Mutations in an antibody Fv directed at an Anopheles LIM domain

The target was a LIM zinc-binding domain-containing protein from Anopheles: MALLILANTELRICTACGEPIADKYLFDIDGCAWHGSCLRCTVCLTLLERQPSCYFRDRQVYCRTDYVK

The starting Fv, numbered sequentially along each chain, was: VH: EVKLQESGGGLVQPGGSLKLSCATSGFDFDEYSMYWVRQTPEKRLEWVAYIYGDGSSTYYPDTVKGRFTISRDNAKNTLYLQMSRLKSEDTAMYYCARGARPGSLGYWGQGTTVTVSS VL: DIVLTQSPSSLSASLGDTITITCHASQNIQYQLSWYQQKPGNIPKLLIYKASTLQTGVPSRFSGSGSGTGFTLTISSLQPEDIATYYCQQGYSVPITFGGGTKLEIK

A model of the two together, with the target as the first chain:
Amino acid sequence: MALLILANTELRICTACGEPIADKYLFDIDGCAWHGSCLRCTVCLTLLERQPSCYFRDRQVYCRTDYVK
Amino acid sequence: EVKLQESGGGLVQPGGSLKLSCATSGFDFDEYSMYWVRQTPEKRLEWVAYIYGDGSSTYYPDTVKGRFTISRDNAKNTLYLQMSRLKSEDTAMYYCARGARPGSLGYWGQGTTVTVSS
Amino acid sequence: DIVLTQSPSSLSASLGDTITITCHASQNIQYQLSWYQQKPGNIPKLLIYKASTLQTGVPSRFSGSGSGTGFTLTISSLQPEDIATYYCQQGYSVPITFGGGTKLEIK
Repeated sequence: MALLILANTELRICTACGEPIADKYLFDIDGCAWHGSCLRCTVCLTLLERQPSCYFRDRQVYCRTDYVK
Repeated sequence: EVKLQESGGGLVQPGGSLKLSCATSGFDFDEYSMYWVRQTPEKRLEWVAYIYGDGSSTYYPDTVKGRFTISRDNAKNTLYLQMSRLKSEDTAMYYCARGARPGSLGYWGQGTTVTVSS
Repeated sequence: DIVLTQSPSSLSASLGDTITITCHASQNIQYQLSWYQQKPGNIPKLLIYKASTLQTGVPSRFSGSGSGTGFTLTISSLQPEDIATYYCQQGYSVPITFGGGTKLEIK
């Protein structure tokens, strides 16, 4: 699952918090938008914004460590 | 128990103004973004305003942008909608609403009716 | 703006029937779609969010499916209390938008 950084042209709604994303860029995982600050592992809450990729299963996002469990 | 109660609706002439209120209880109001949604006489639903929990940002559809202003008083747990330059197309039942799940509206007030007619 | 087109606009069915209502989005919205029920004289009630997840307290005879641009609401074993208008709503982008509604009557 690849993490993309996209220009925010439509005022997308964050998958995690449900708030409009006003930032110039958004994080896209398989077509779903996220604030960078909301992109946290479901298990350990580690911020994933600066990672080259994150892991996605059952509509939840994970760091590598928690994904392989 | 989450409670939302709108007030301030009524009959107004075209070009007029009206301010709606939504009294809230049963949740930490300042932690939640709030919506105004209207339902026309034809039963169509239309979102008309959105405000962040701290009031820092607001959003409107083009149909009301520049005419409607959403605001909140977090100390009074009250949401407002100031409506100006009202048109007949603004005739509707106005609901305040709060999200329950991201991207959806799980809590709705009972609504207050606004009628714009000469 | 994302346009949601519901079909049919009205529907008449018998008790015990299974019916489907469709919602078509003018662009890909992934699974960011919700369904609401509004009984006559009442406020809207959230039934389904994220296309297929039932809201707490909603009977299991309600189900949702779809992703991308095509979505369905299925109601099985129709009951008298299911008389309502049903709306879809996208939570993909601002402005959030609703479908035009489907009025369900039970004959």

Every structure and effect described here comes from computational prediction rather than measurement.

1. The first variant combined Y to R at VH position 35 (CDR-H1) with Y to D at VL position 31 (CDR-L1). VH Y35 had grazed target G18, while VL Y31 had packed against target C32 and R59. With both mutations, the Fv was predicted to bind less avidly than the reference, the best design to date and here the starting Fv. No reliable pose emerged, and neither mutation could be singled out.

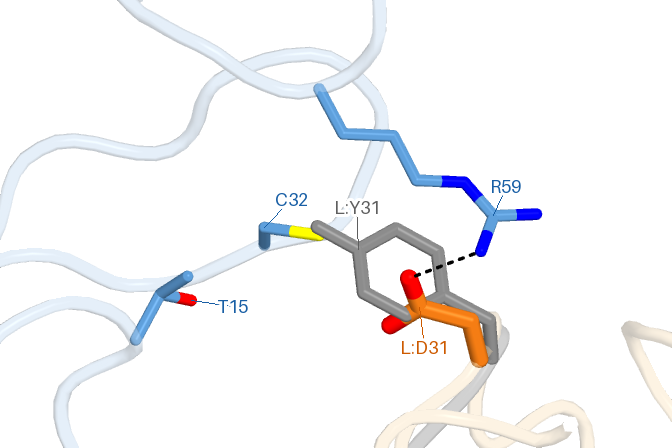
VL Y31D near target T15, C32 and R59, with the old side chain gray, the new one orange and target residues blue. The close-ups each come from a single predicted structure, whose polar contacts are dashed; the discussion ignores those that don't recur across predictions.

2. VL Y31, the partner of target C32 and R59, was next mutated alone, from Y to H. Predicted binding was worse than that of the reference. The complex could not be modelled with confidence, but the smaller, more polar ring may have covered this patch less well.

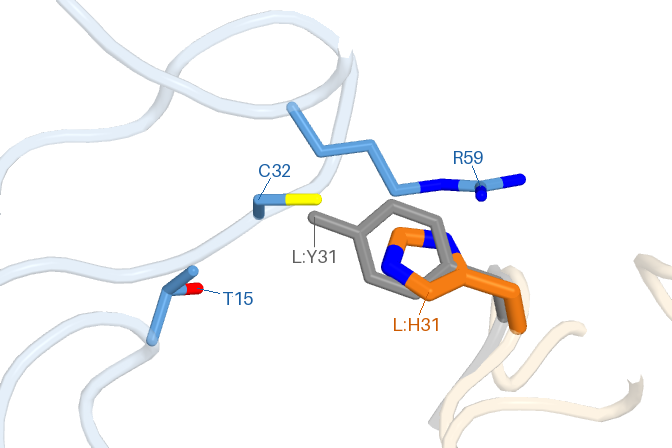
VL Y31H with target T15, C32 and R59.

3. Y was changed to N at VH position 50 (CDR-H2), where the tyrosine had hydrogen-bonded to target E19 and rested against P20. This Fv was expected to engage the target far less tightly than the reference. Its placement was uncertain. Asparagine can form hydrogen bonds, but probably lacked the reach and ring surface to serve both target residues.

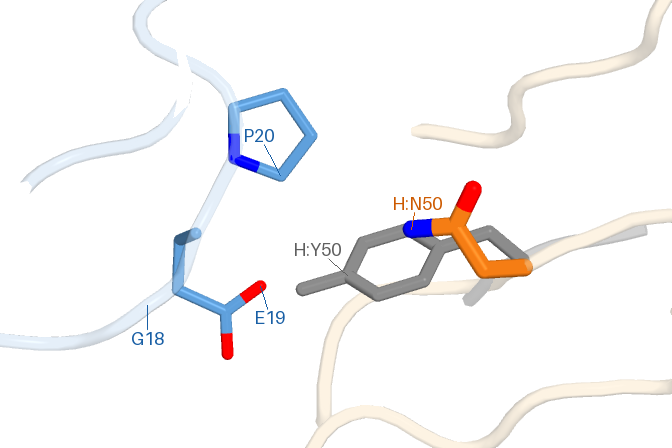
VH Y50N with target G18, E19 and P20.

4. G was changed to N at VL position 91 (CDR-L3), which had only brushed target I13. The prediction was that the Fv would bind much as before, and the reference was retained. Asparagine made the same marginal contact, suggesting room for a side chain but little to gain from this one.

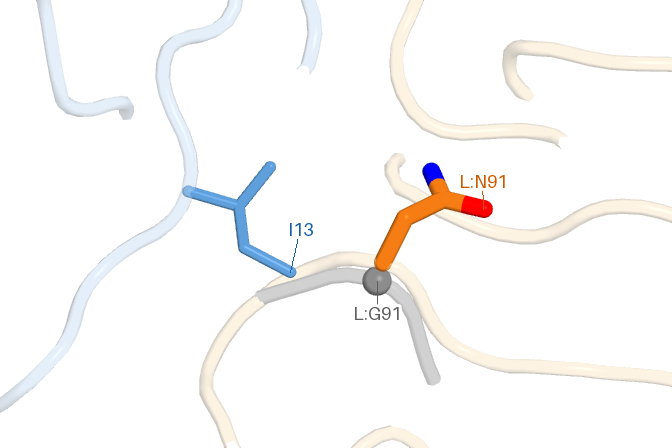
VL G91N with target I13.

5. Two VL mutations were paired, Q to M at position 32 (CDR-L1) and V to A at position 94 (CDR-L3). VL Q32 had lightly touched target T15 and C32. VL V94 had packed against target L11, I13 and P20, sharing a backbone hydrogen bond with L11. Computed binding fell below that of the reference. No dependable pose was obtained. Alanine would fill that hydrophobic cluster less fully, although methionine may also have contributed.

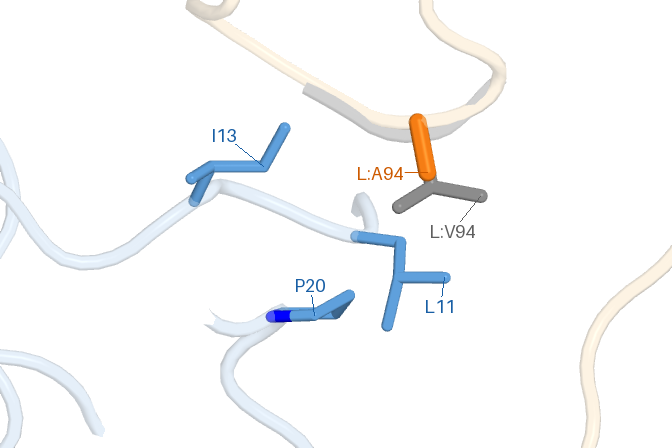
VL V94A with target L11, I13 and P20.

6. P to Q at VH position 102 (CDR-H3) accompanied K to D at VL position 50 (CDR-L2). The proline had lain against target A16 and C17, and the lysine's backbone had hydrogen-bonded to target R59. The double mutant was predicted to hold the target less tightly than the reference. Its pose was unresolved, so there was no evidence that aspartate paired with the arginine, and the two effects could not be separated.

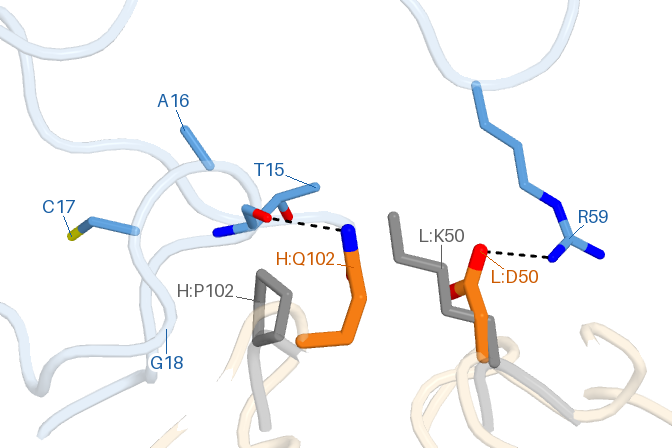
VH P102Q and VL K50D with target T15, A16, C17, G18 and R59.

7. Y to D at VL position 31 was combined with S to Y at VL position 93 (CDR-L3). The original tyrosine had contacted target C32 and R59, and the serine target R12. With these mutations, the Fv was expected to bind far less avidly. It had no convincing pose. Loss of one ring, crowding by the other, or both could have been responsible.

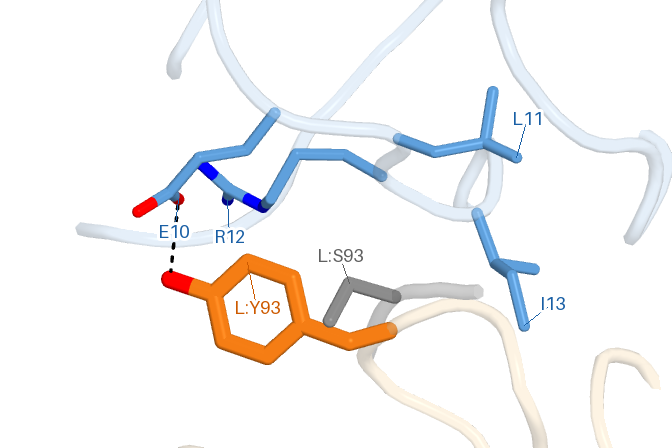
VL S93Y with target E10, L11, R12 and I13.

8. VL position 93, where serine had packed against target R12, was changed from S to D alone. Modelled binding was far worse than that of the reference. No trustworthy structure resulted. Although aspartate might have paired with the arginine, repulsion from nearby target E10 or the cost of burying a charge may have dominated.

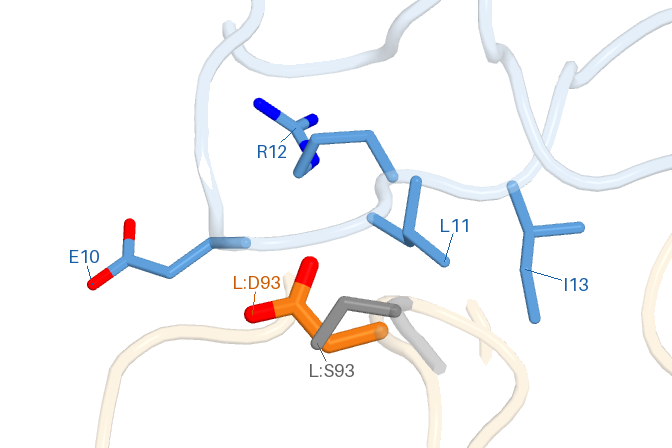
VL S93D with target E10, L11, R12 and I13.

9. Y was changed to R at VL position 31, replacing the ring that had lain against target C32 and R59. This Fv was predicted to engage the target far less tightly than the reference. The pose was again uncertain. Arginine plausibly sacrificed aromatic packing while also bringing a positive charge close to target R59.

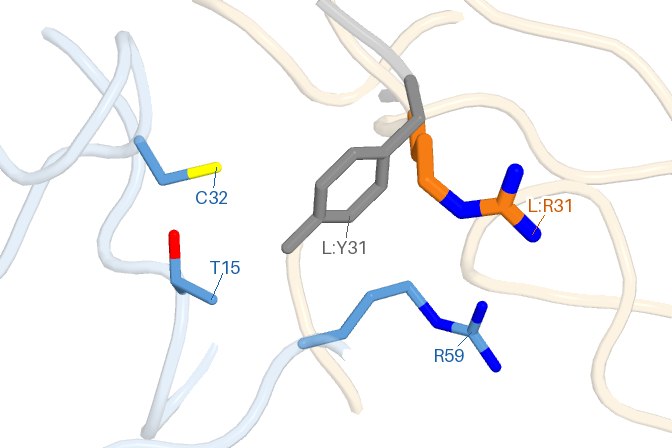
VL Y31R with target T15, C32 and R59.

10. Y to R at VL position 31, facing target C32 and R59, was paired with Y to F at VL position 92 (CDR-L3). VL Y92 had packed against and hydrogen-bonded to target R12, and shared a backbone hydrogen bond with target I13. The prediction was of much less avid binding than with the reference. No reliable pose was found. Since the arginine alone had caused a large decline, the value of the lost VL Y92 hydroxyl remained unknown.

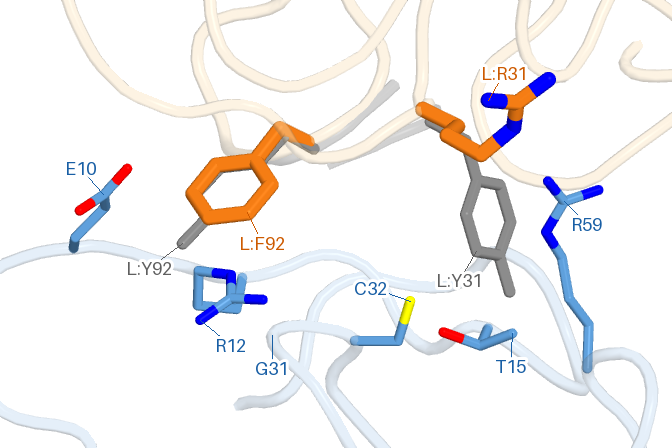
VL Y92F and Y31R with target E10, R12, T15, G31, C32 and R59.

11. In VH, Y to I at position 50 was combined with P to N at position 102. The tyrosine had engaged target E19 and P20, and the proline target A16 and C17. Binding was computed to be worse than that of the reference. Isoleucine still packed against target P20 but lost the hydrogen bond to E19, and asparagine made no stable contact. New packing of VH S33 against target E19 and VH R101 against target C17 apparently did not compensate. The lost hydrogen bond was a plausible cause, though it was not isolated.

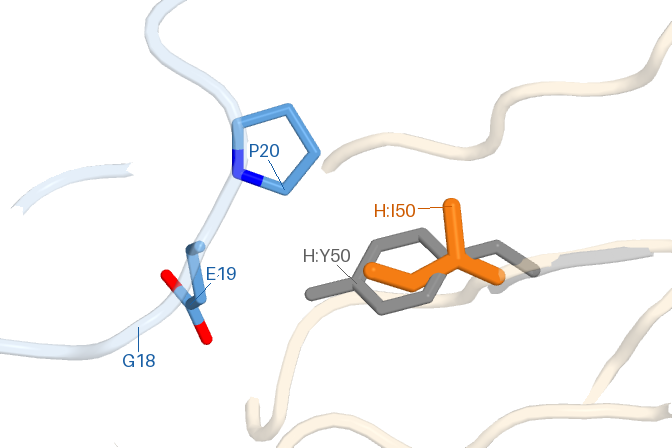
VH Y50I with target G18, E19 and P20.

12. S was changed to V at VL position 93, where serine had contacted only target R12. The Fv bearing this mutation was predicted to engage the target more tightly, and it became the reference. Valine packed against target E10, L11 and R12. A compact, uncharged, branched side chain probably suited the nonpolar portions of these residues, adding contact without the charge of aspartate or the bulk of tyrosine.

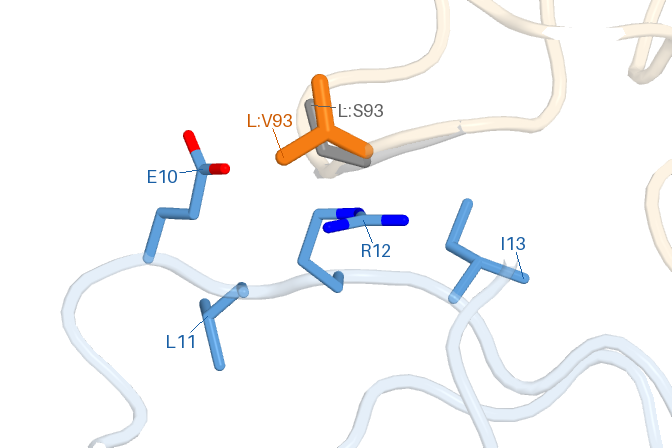
VL S93V with target E10, L11, R12 and I13.

13. In VL, Q to N at position 30 (CDR-L1) was paired with V to Y at position 93. The glutamine had packed against target G31 and C32, and the valine against target E10, L11 and R12. With both mutations, the Fv was expected to bind far less avidly than the reference. It could not be placed confidently. Tyrosine may have been too large, as suspected in variant 7, but shortening the glutamine could also have mattered.

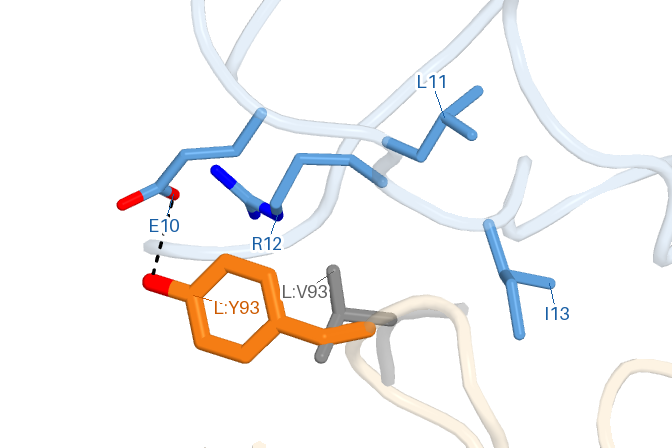
VL V93Y with target E10, L11, R12 and I13.

14. In VH, G to R at position 53 (CDR-H2) accompanied P to D at position 102. The glycine had made no persistent contact, whereas the proline had packed against target A16 and C17. Predicted binding was better than that of the reference, and both mutations were carried forward. Neither new residue contacted the target steadily. Instead, VH R101 packed against target C17 and formed a backbone-to-backbone hydrogen bond with G18. CDR-H3 may have settled differently, but neither mutation could be credited alone, particularly as the other replacements of this proline had appeared in poorer variants.

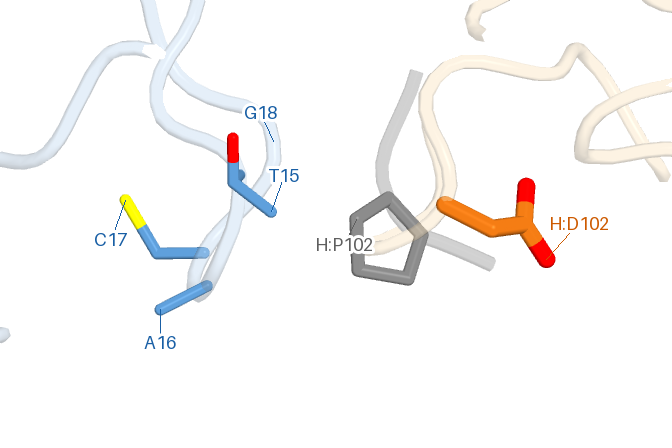
VH P102D with target T15, A16, C17 and G18.

15. S was changed to T at VH position 33 (CDR-H1), where serine had hydrogen-bonded to target E19. This Fv was predicted to hold the target far less tightly than the reference. Threonine made only glancing contact with the glutamate, and the hydrogen bond was lost. Its extra methyl group probably kept the hydroxyl from a suitable orientation in a confined site.

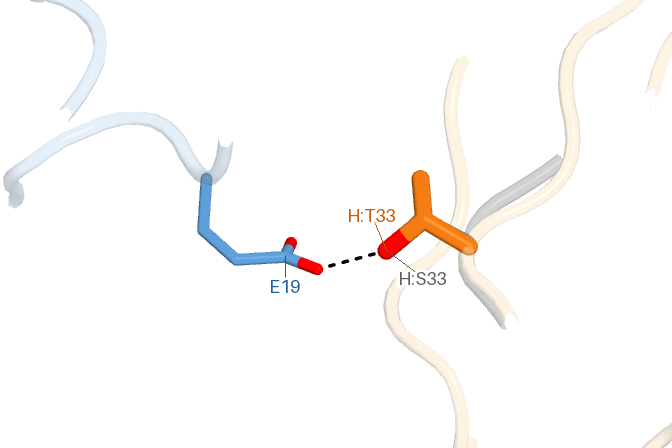
VH S33T with target E19.

16. S to N at VH position 33 was combined with Q to F at VL position 32. The serine had bonded to target E19, and the glutamine had skimmed target T15 and C32. The Fv was expected to bind far less avidly than the reference. No dependable pose emerged. The result fitted a need for a small residue at VH position 33, although phenylalanine could have shared responsibility.

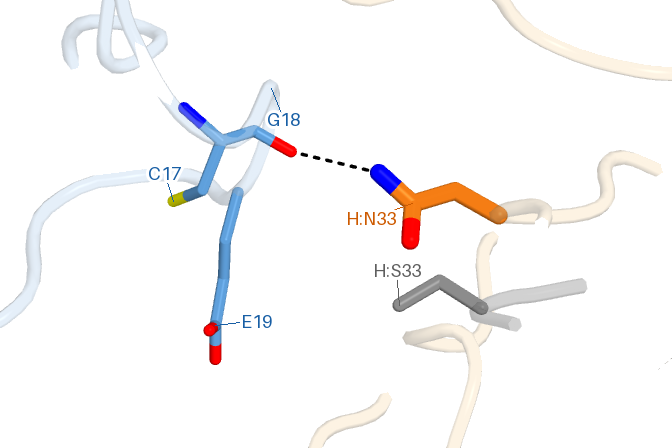
VH S33N with target C17, G18 and E19.

17. K was changed to L at VL position 50, whose backbone had hydrogen-bonded to target R59. Computed binding was far worse than that of the reference. Leucine preserved that hydrogen bond, so the contacts did not explain the decline.

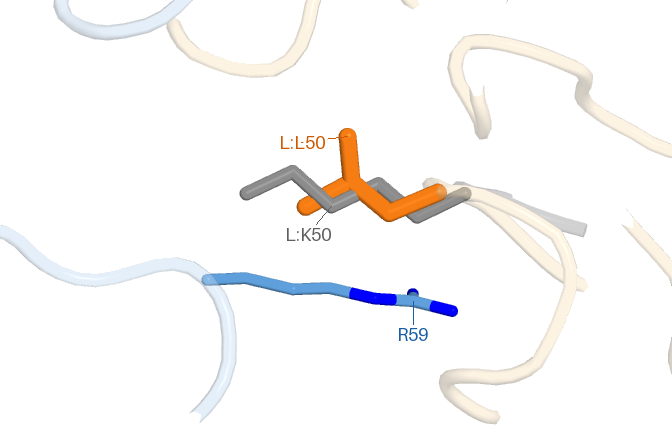
VL K50L with target R59.

The best design was variant 14, carrying VL S93V, VH G53R and VH P102D: VH: EVKLQESGGGLVQPGGSLKLSCATSGFDFDEYSMYWVRQTPEKRLEWVAYIYRDGSSTYYPDTVKGRFTISRDNAKNTLYLQMSRLKSEDTAMYYCARGARDGSLGYWGQGTTVTVSS VL: DIVLTQSPSSLSASLGDTITITCHASQNIQYQLSWYQQKPGNIPKLLIYKASTLQTGVPSRFSGSGSGTGFTLTISSLQPEDIATYYCQQGYVVPITFGGGTKLEIK

It was predicted to bind far better than the starting Fv, with moderate confidence in the modelled interface.

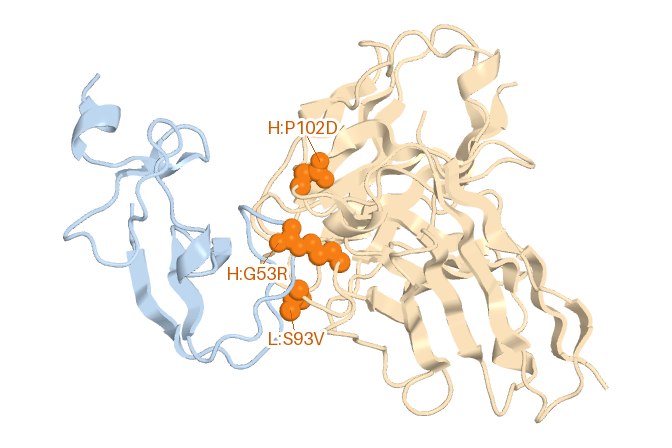
The final complex, with the target pale blue, the Fv pale orange and side chains that differ from the start as orange spheres.

Overall, the predictions favored a binder that gripped the target loop from E10 to P20 while also reaching G31, C32 and R59. Target E19 was best served by hydroxyls from a small serine at VH 33 and a tyrosine at VH 50. Target L11, I13 and P20 offered hydrophobic packing, provided by VL V94 and, in part, VH Y50 and Y59. Beside target E10 to R12, compact nonpolar valine was preferred at VL 93. Backbone hydrogen bonds from VL V94, VL Y92 and VH R101 held target L11, I13 and G18, respectively. Around target C32 and R59, tyrosine was favored at VL 31, and lysine at VL 50 for unexplained reasons.

The predictions argued against enlarging VH S33, shortening VH Y50, putting leucine at VL 50 or replacing VL Y31 with histidine or arginine. They also disfavored aspartate at VL 93, even beside a target arginine, and, less conclusively, a bulky ring there.